# Reading a minibinder interface on a haloacid dehalogenase

The surface covered by our binder lay mostly near the C-terminal end of a haloacid dehalogenase from Planctobacterium marinum. It took in helices, a connecting loop and the nearby N-terminus. We followed a 72-residue minibinder through rounds of edits, each compared with the best design so far, the parent sequence. Every structure and every effect on binding came from computational prediction, and none was measured.

The target: MLDKYKVVIFDWDGTIMDSISHIVQCVQQAAKSNALPVPDEQSVKNIIGLSLPEAFSTLYGKDKEADFEQFRENYKAQYIKDDDVNLPLFDYVDTLLTSLCEQNVKLSVATGKGRRGLDNAMHRSGLAEFFSYSRTSDEALSKPAPDMLLQTARYFNVHPNECIMIGDSIHDLNMANNAGMDSIGVSFGAHSKSILTEAKPLTILDCYSHALQWLK

The starting binder: QEEVSVEVDNEDPKIFEIKIDKNGEKMTIVIAKSHSAERMKEIIKMLVKGFGLELVEFSFEEKKTLSIKLKA

Backbone model:
Amino acid sequence: MLDKYKVVIFDWDGTIMDSISHIVQCVQQAAKSNALPVPDEQSVKNIIGLSLPEAFSTLYGKDKEADFEQFRENYKAQYIKDDDVNLPLFDYVDTLLTSLCEQNVKLSVATGKGRRGLDNAMHRSGLAEFFSYSRTSDEALSKPAPDMLLQTARYFNVHPNECIMIGDSIHDLNMANNAGMDSIGVSFGAHSKSILTEAKPLTILDCYSHALQWLK
Amino acid sequence: QEEVSVEVDNEDPKIFEIKIDKNGEKMTIVIAKSHSAERMKEIIKMLVKGFGLELVEFSFEEKKTLSIKLKA
Repeated sequence: MLDKYKVVIFDWDGTIMDSISHIVQCVQQAAKSNALPVPDEQSVKNIIGLSLPEAFSTLYGKDKEADFEQFRENYKAQYIKDDDVNLPLFDYVDTLLTSLCEQNVKLSVATGKGRRGLDNAMHRSGLAEFFSYSRTSDEALSKPAPDMLLQTARYFNVHPNECIMIGDSIHDLNMANNAGMDSIGVSFGAHSKSILTEAKPLTILDCYSHALQWLK
Repeated sequence: QEEVSVEVDNEDPKIFEIKIDKNGEKMTIVIAKSHSAERMKEIIKMLVKGFGLELVEFSFEEKKTLSIKLKA
């Protein structure tokens, strides 16, 4: 199934790297530091994938807009301080990337991370060699705008219907829909199966080992 | 013919969960109920082909109940 696509495009946090708990902690700590109501884990997971201003507005409403800038600075300081420290990869993701490369499938990343953050994460994880291209929030319009994915299709000189997006948030899947690309959700990241189905992915994976069965 | 069994779990309001057993090899396919019948059939055909199976019957009753038959 995946080998029929010329390009497979991955999100990073919550898709390749098991970083969602770290993000939850950073949001919760920023809320506490600013004397804001501390959201529970599920509330934070529901907003992961949004831009930080949109996430803040969703959590606290537009009435708290004056608190946003200090919240953003505290979140960024905590996130940068703790970023990339020994965060694990999801099971079988390295095996999947290896199998796709062996089948001459091109691999790319489309992430909300900044360029420096992604380059660091790729280097530390040892996965940089798998990816021929990437786009970050520094280089494209934010999810769910299709910009990251359309730039990727242009780079590889392929039609969007020859690409597939794999992501853990509804924002990834909506970005794929806006680009005219197929998508697969993963249930082990930010958003539940129930949320992900609203964007009508081809399917939802509970583990990458299931995707390996498609490449036999 | 190989031994193939199929169970479709319809309990979740938003997904069909299709459990397939092919000679003891188990696999699960998750599909959103919000897909059109035609798109859902297309997706199921694509995914089961990767398992060496062919979709031979497809029924989507009132868009809430899915029934399928597969063969090797």

## 1. Arg39Leu

We began in the binder's first helix, where Arg39 formed a salt bridge with the target's Asp182. Upon Arg39Leu, the complex was predicted to form far less readily. Leucine found no stable partner, and the likely cost was the lost charge pair.

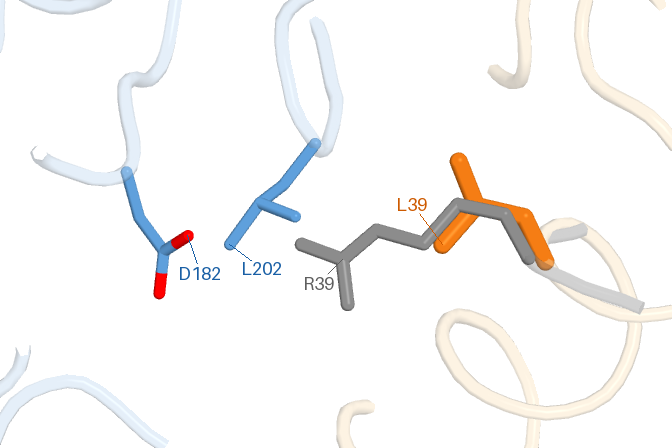
Arg39Leu beside the target's Asp182 and Leu202, with the old side chain gray, the new one orange and target residues blue. Each close-up shows one of several predicted models, with close polar atoms joined by dashes; some don't hold up in repeat predictions, and the text doesn't count them.

## 2. Glu25Tyr

On the binder's third strand, Glu25 paired with the target's Lys216. In terms of predicted binding, Glu25Tyr was a step backward from the parent sequence. Tyrosine made no lasting contact, so the edit apparently gave up a polar interaction without replacing it.

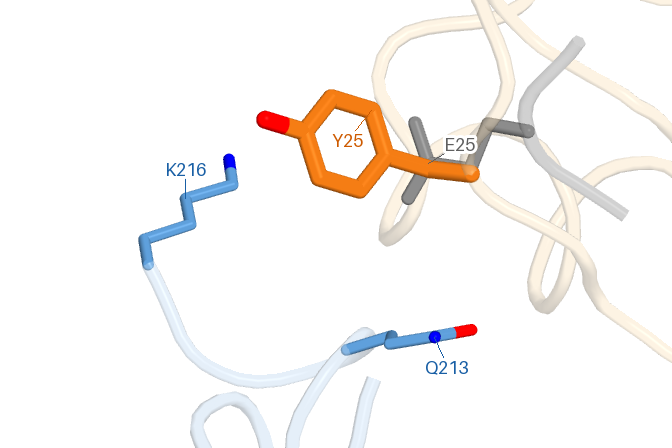
Glu25Tyr with the target's Gln213 and Lys216.

## 3. His35Asp

The binder's loop residue His35 rested against the target's Lys200 and hydrogen-bonded to the backbone of Pro201. The His35Asp variant was a far worse predicted binder than the parent sequence, and it could not be reliably placed on the target. Aspartate is short and has no ring to lay against lysine, which may have outweighed any charge attraction.

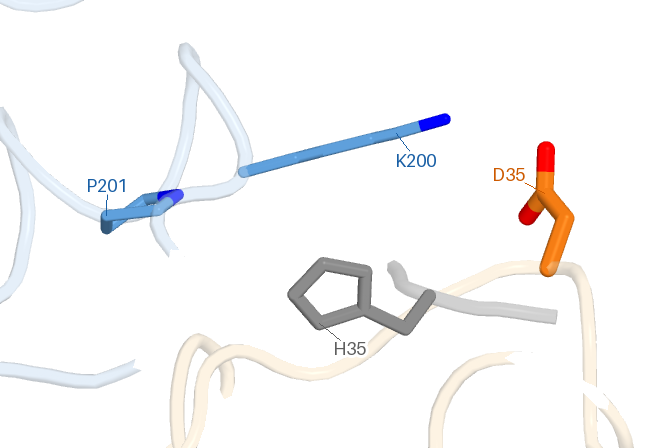
His35Asp overlaid on the parent's pose, with the target's Lys200 and Pro201.

## 4. Glu25Asp and Met27Thr

Next came two edits on the third strand, where Glu25 bridged to the target's Lys216 and Met27 grazed its Gln213. When we put Glu25Asp and Met27Thr into the binder, predicted affinity roughly held. Both new residues hydrogen-bonded to Gln213, perhaps compensating for the lost salt bridge. The parent sequence stayed.

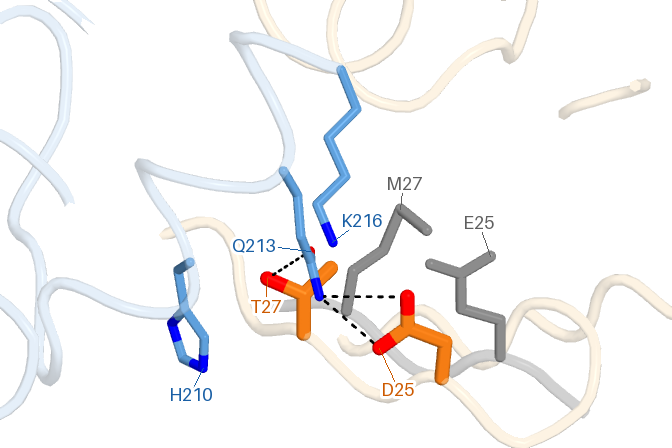
Glu25Asp and Met27Thr with the target's His210, Gln213 and Lys216.

## 5. His35Asn and Ile43Val

His35Asn replaced the ring beside the target's Lys200 and Pro201, while Ile43Val shortened a helix residue touching its Leu202. With both edits, the complex was expected to form far less readily, and its arrangement became uncertain. Both side chains shrank and may have lost their fit, but we could not divide the blame.

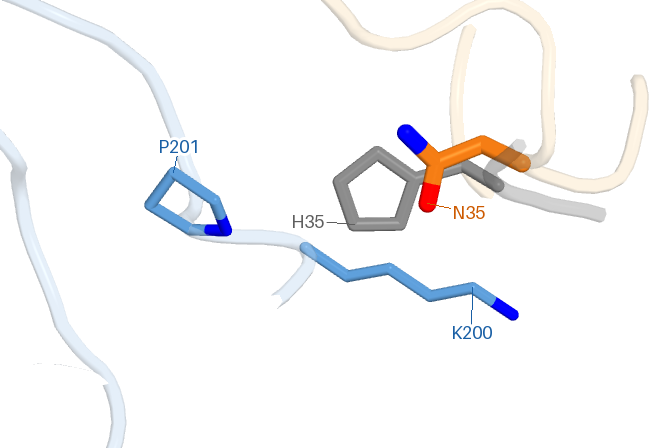
His35Asn with the target's Lys200 and Pro201.

## 6. Arg39Phe

We returned to Arg39, the binder's partner for the target's Asp182. For computed binding, Arg39Phe was a large step backward. The ring did reach the target's Leu202, but hydrophobic contact seemed no substitute for the salt bridge, which leucine had also forfeited.

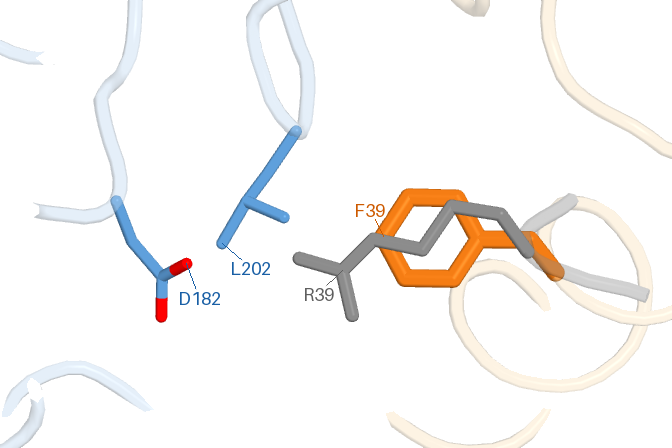
Arg39Phe with the target's Asp182 and Leu202.

## 7. His35Tyr and Leu53Ile

His35Tyr put a larger ring by the target's Lys200 and Pro201, and Leu53Ile changed a loop residue with no consistent target contact. This variant was modelled as a far worse binder, with no dependable docking arrangement. A ring alone may not suffice at position 35, although Leu53Ile could have contributed.

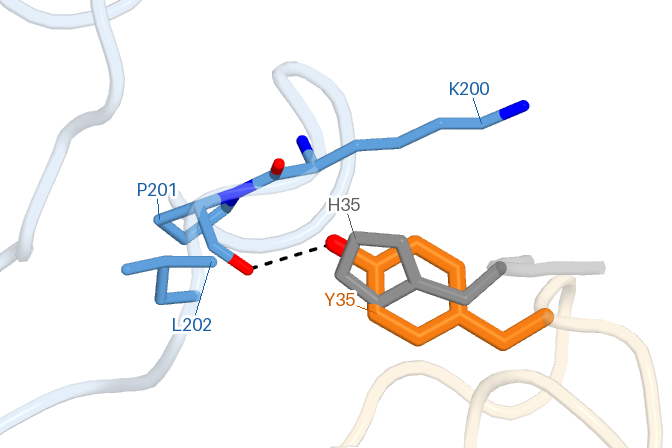
His35Tyr with the target's Lys200, Pro201 and Leu202.

## 8. Phe51Leu

Phe51, in the binder's first helix, leaned on the target's Gln213. When we put in Phe51Leu, predicted affinity rose. Leucine touched both Gln213 and Trp214, and the binder's Met27 settled against Gln213 too. The smaller, branched side chain probably let these surfaces fit more closely. This variant became the parent sequence.

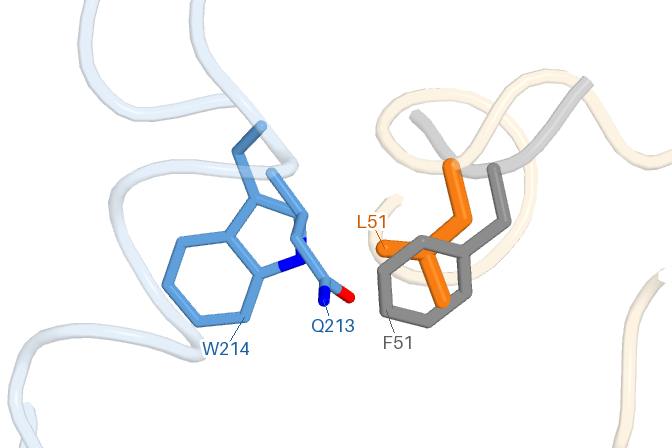
Phe51Leu with the target's Gln213 and Trp214.

## 9. Val30Lys and His35Gln

The binder's Val30 touched the target's Ile204 and made a backbone hydrogen bond to Thr203, while His35 still met Lys200 and Pro201. Upon Val30Lys and His35Gln, the complex was predicted to form far less readily, and no trustworthy placement emerged. A charge against Ile204 could have been costly, as could losing histidine.

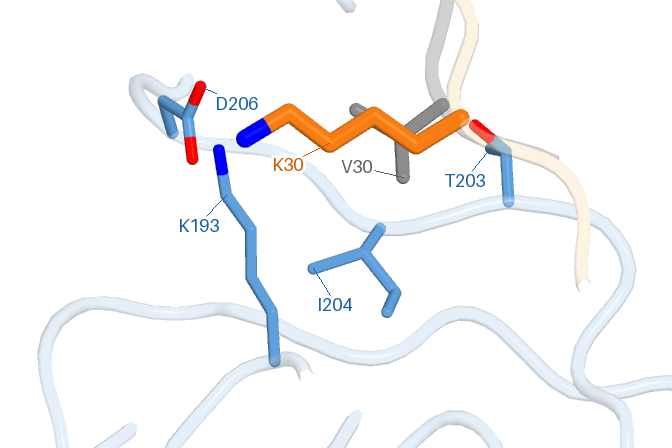
Val30Lys overlaid on the parent's pose, with the target's Lys193, Thr203, Ile204 and Asp206.

## 10. Leu47Arg

Leu47, in the binder's first helix, nestled among the target's Met1, Thr203 and Trp214. In predicted binding, Leu47Arg was a large step backward, leaving the binder's position unresolved. This largely nonpolar patch presumably could not accommodate a long, charged side chain.

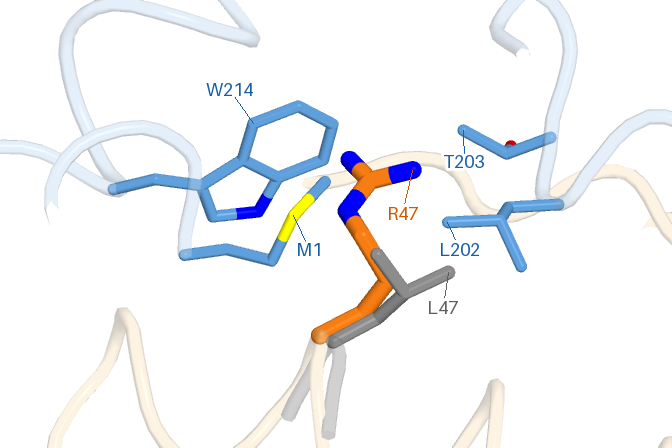
Leu47Arg overlaid on the parent's pose, with the target's Met1, Leu202, Thr203 and Trp214.

## 11. Ser34Glu and Met46Tyr

The binder's loop residue Ser34 brushed the target's Thr197 and Lys200, and its helical Met46 lay against Met1, Lys4 and Leu202. The Ser34Glu and Met46Tyr variant was a far worse predicted binder. Glutamate only skimmed Lys200. Tyrosine kept Met1 and hydrogen-bonded to the target's Tyr5, but left Lys4 and Leu202, while His35 lost its bond to Pro201. Poorer packing was a plausible cause, though neither edit was tested alone.

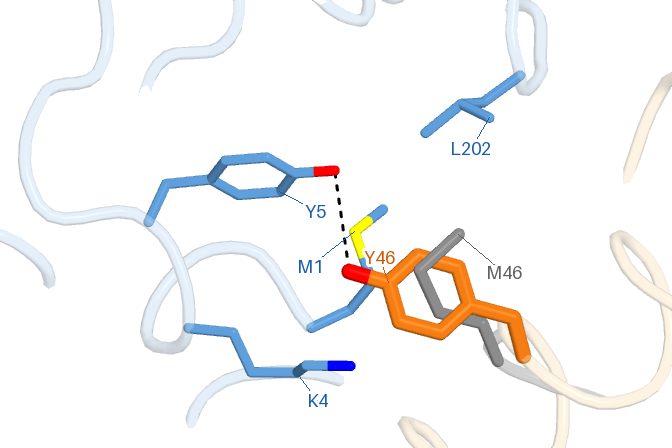
Met46Tyr with the target's Met1, Lys4, Tyr5 and Leu202.

## 12. Ile15Val

On the binder's second strand, Ile15 sat against the target's Thr197. When we put in Ile15Val, computed affinity was about unchanged. Valine scarcely reached Thr197, suggesting that isoleucine's contact had contributed little. We kept the parent sequence.

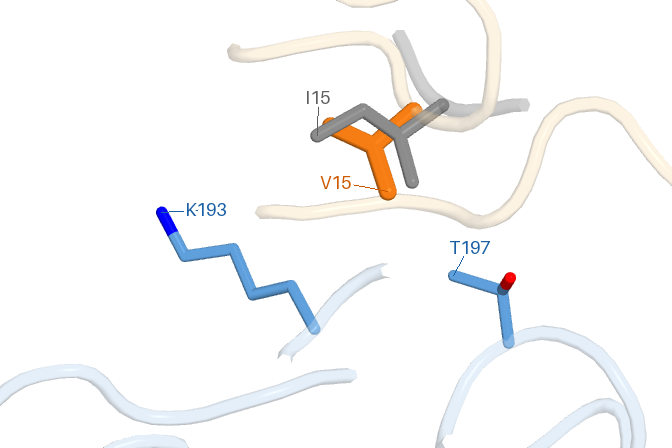
Ile15Val with the target's Lys193 and Thr197.

## 13. Ser34Val and His35Gln

These edits changed loop neighbors: Ser34, lightly touching the target's Thr197 and Lys200, and His35, against Lys200 and Pro201. Upon Ser34Val and His35Gln, the complex was expected to form far less readily, and its geometry was unreliable. Every variant lacking His35 had behaved this way, pointing to a need for histidine's shape and polarity, though only His35Asp isolated the position.

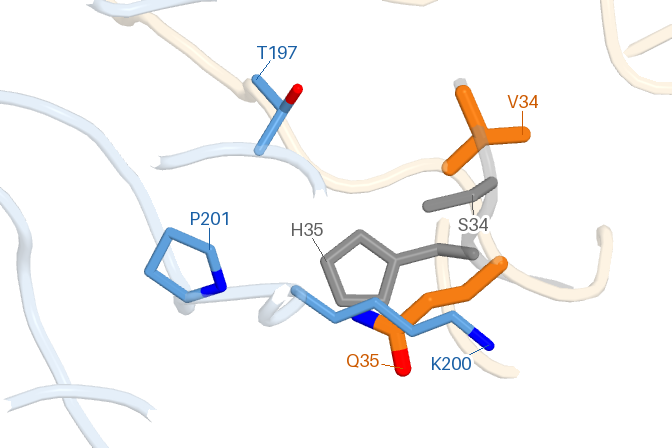
Ser34Val and His35Gln overlaid on the parent's pose, with the target's Thr197, Lys200 and Pro201.

## 14. Ile15Tyr and Met27Phe

Here two strand residues became aromatic: Ile15, touching the target's Thr197, and Met27, touching its Gln213. In terms of predicted binding, Ile15Tyr with Met27Phe was an improvement over the parent sequence. Tyr15 spread across Lys193, Ser194 and Thr197, and Phe27 across His210, Gln213 and Trp214.

Elsewhere, the binder's Val30 reached Lys193, Ala32 reached Lys200, and Leu47 gained a backbone hydrogen bond to Trp214. Hydrogen bonds from its Lys14 to Ser194 and His35 to Pro201 disappeared. Broader packing probably outweighed those losses, but neither ring could be credited alone. Both edits entered the parent sequence.

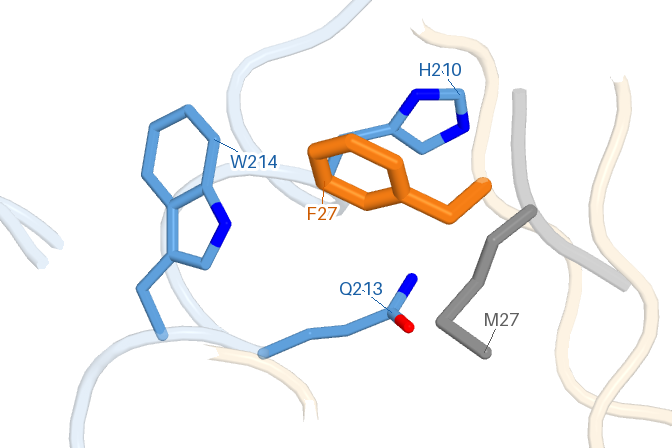
Met27Phe with the target's His210, Gln213 and Trp214.

## 15. Glu17Asp and Leu47Met

Glu17, on the binder's second strand, now formed a salt bridge with the target's Lys193, and Leu47 contacted Met1, Thr203 and Trp214. The Glu17Asp and Leu47Met variant was a far worse predicted binder. Aspartate hardly reached Lys193, and methionine kept leucine's neighbors but lost the backbone bond to Trp214.

The binder's Tyr15 also left Ser194, and Glu25 and Lys26 lost contacts with Gln213, although His35 regained its bond to Pro201. Even conservative edits, either or both, appeared able to loosen the wider interface.

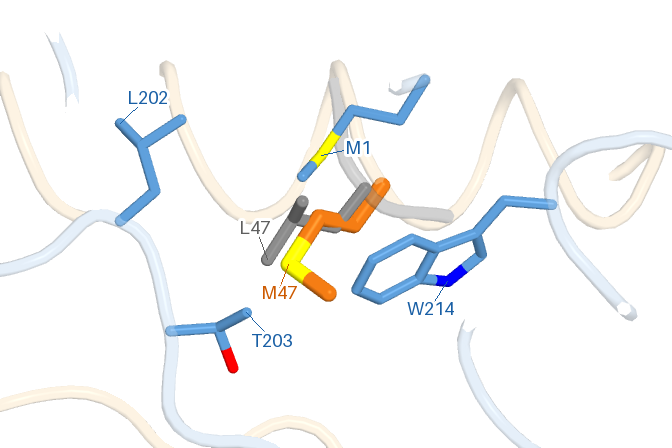
Leu47Met with the target's Met1, Leu202, Thr203 and Trp214.

## What this target wants

The best design came from round 14 and carried Ile15Tyr, Met27Phe and Phe51Leu. It was predicted to bind far better than the start, with a confidently modelled interface.

Its sequence: QEEVSVEVDNEDPKYFEIKIDKNGEKFTIVIAKSHSAERMKEIIKMLVKGLGLELVEFSFEEKKTLSIKLKA

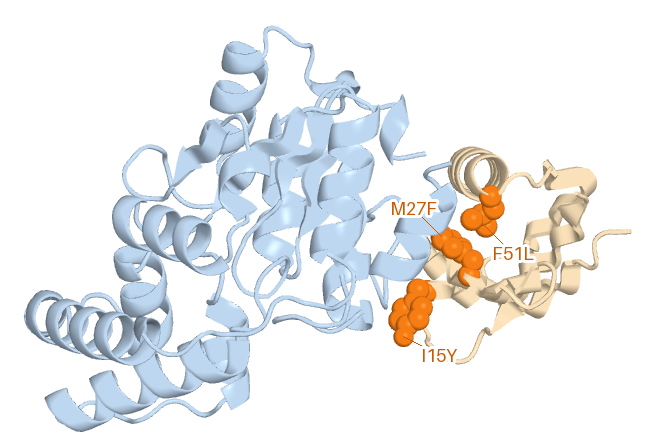
The whole final complex, with the target pale blue, the binder pale orange and side chains that differ from the start as orange spheres.

The predictions favored nonpolar packing around the target's Trp214, supplied by the binder's Leu47, Leu51 and Phe27. Together with Phe27, they favored Tyr15 along the helix bearing Lys193 and Thr197. The binder's Ile43 and Met46 covered Leu202, and Val30 met Ile204 and the Thr203 backbone, though none was tested alone.

Among polar residues, the predictions favored keeping Arg39 opposite the target's Asp182, His35 against Lys200 and, less certainly, full-length Glu17 reaching Lys193. They argued against replacing His35, trading Arg39 for a hydrophobic residue, placing tyrosine at position 25, or pushing a charge into the patch around Leu47.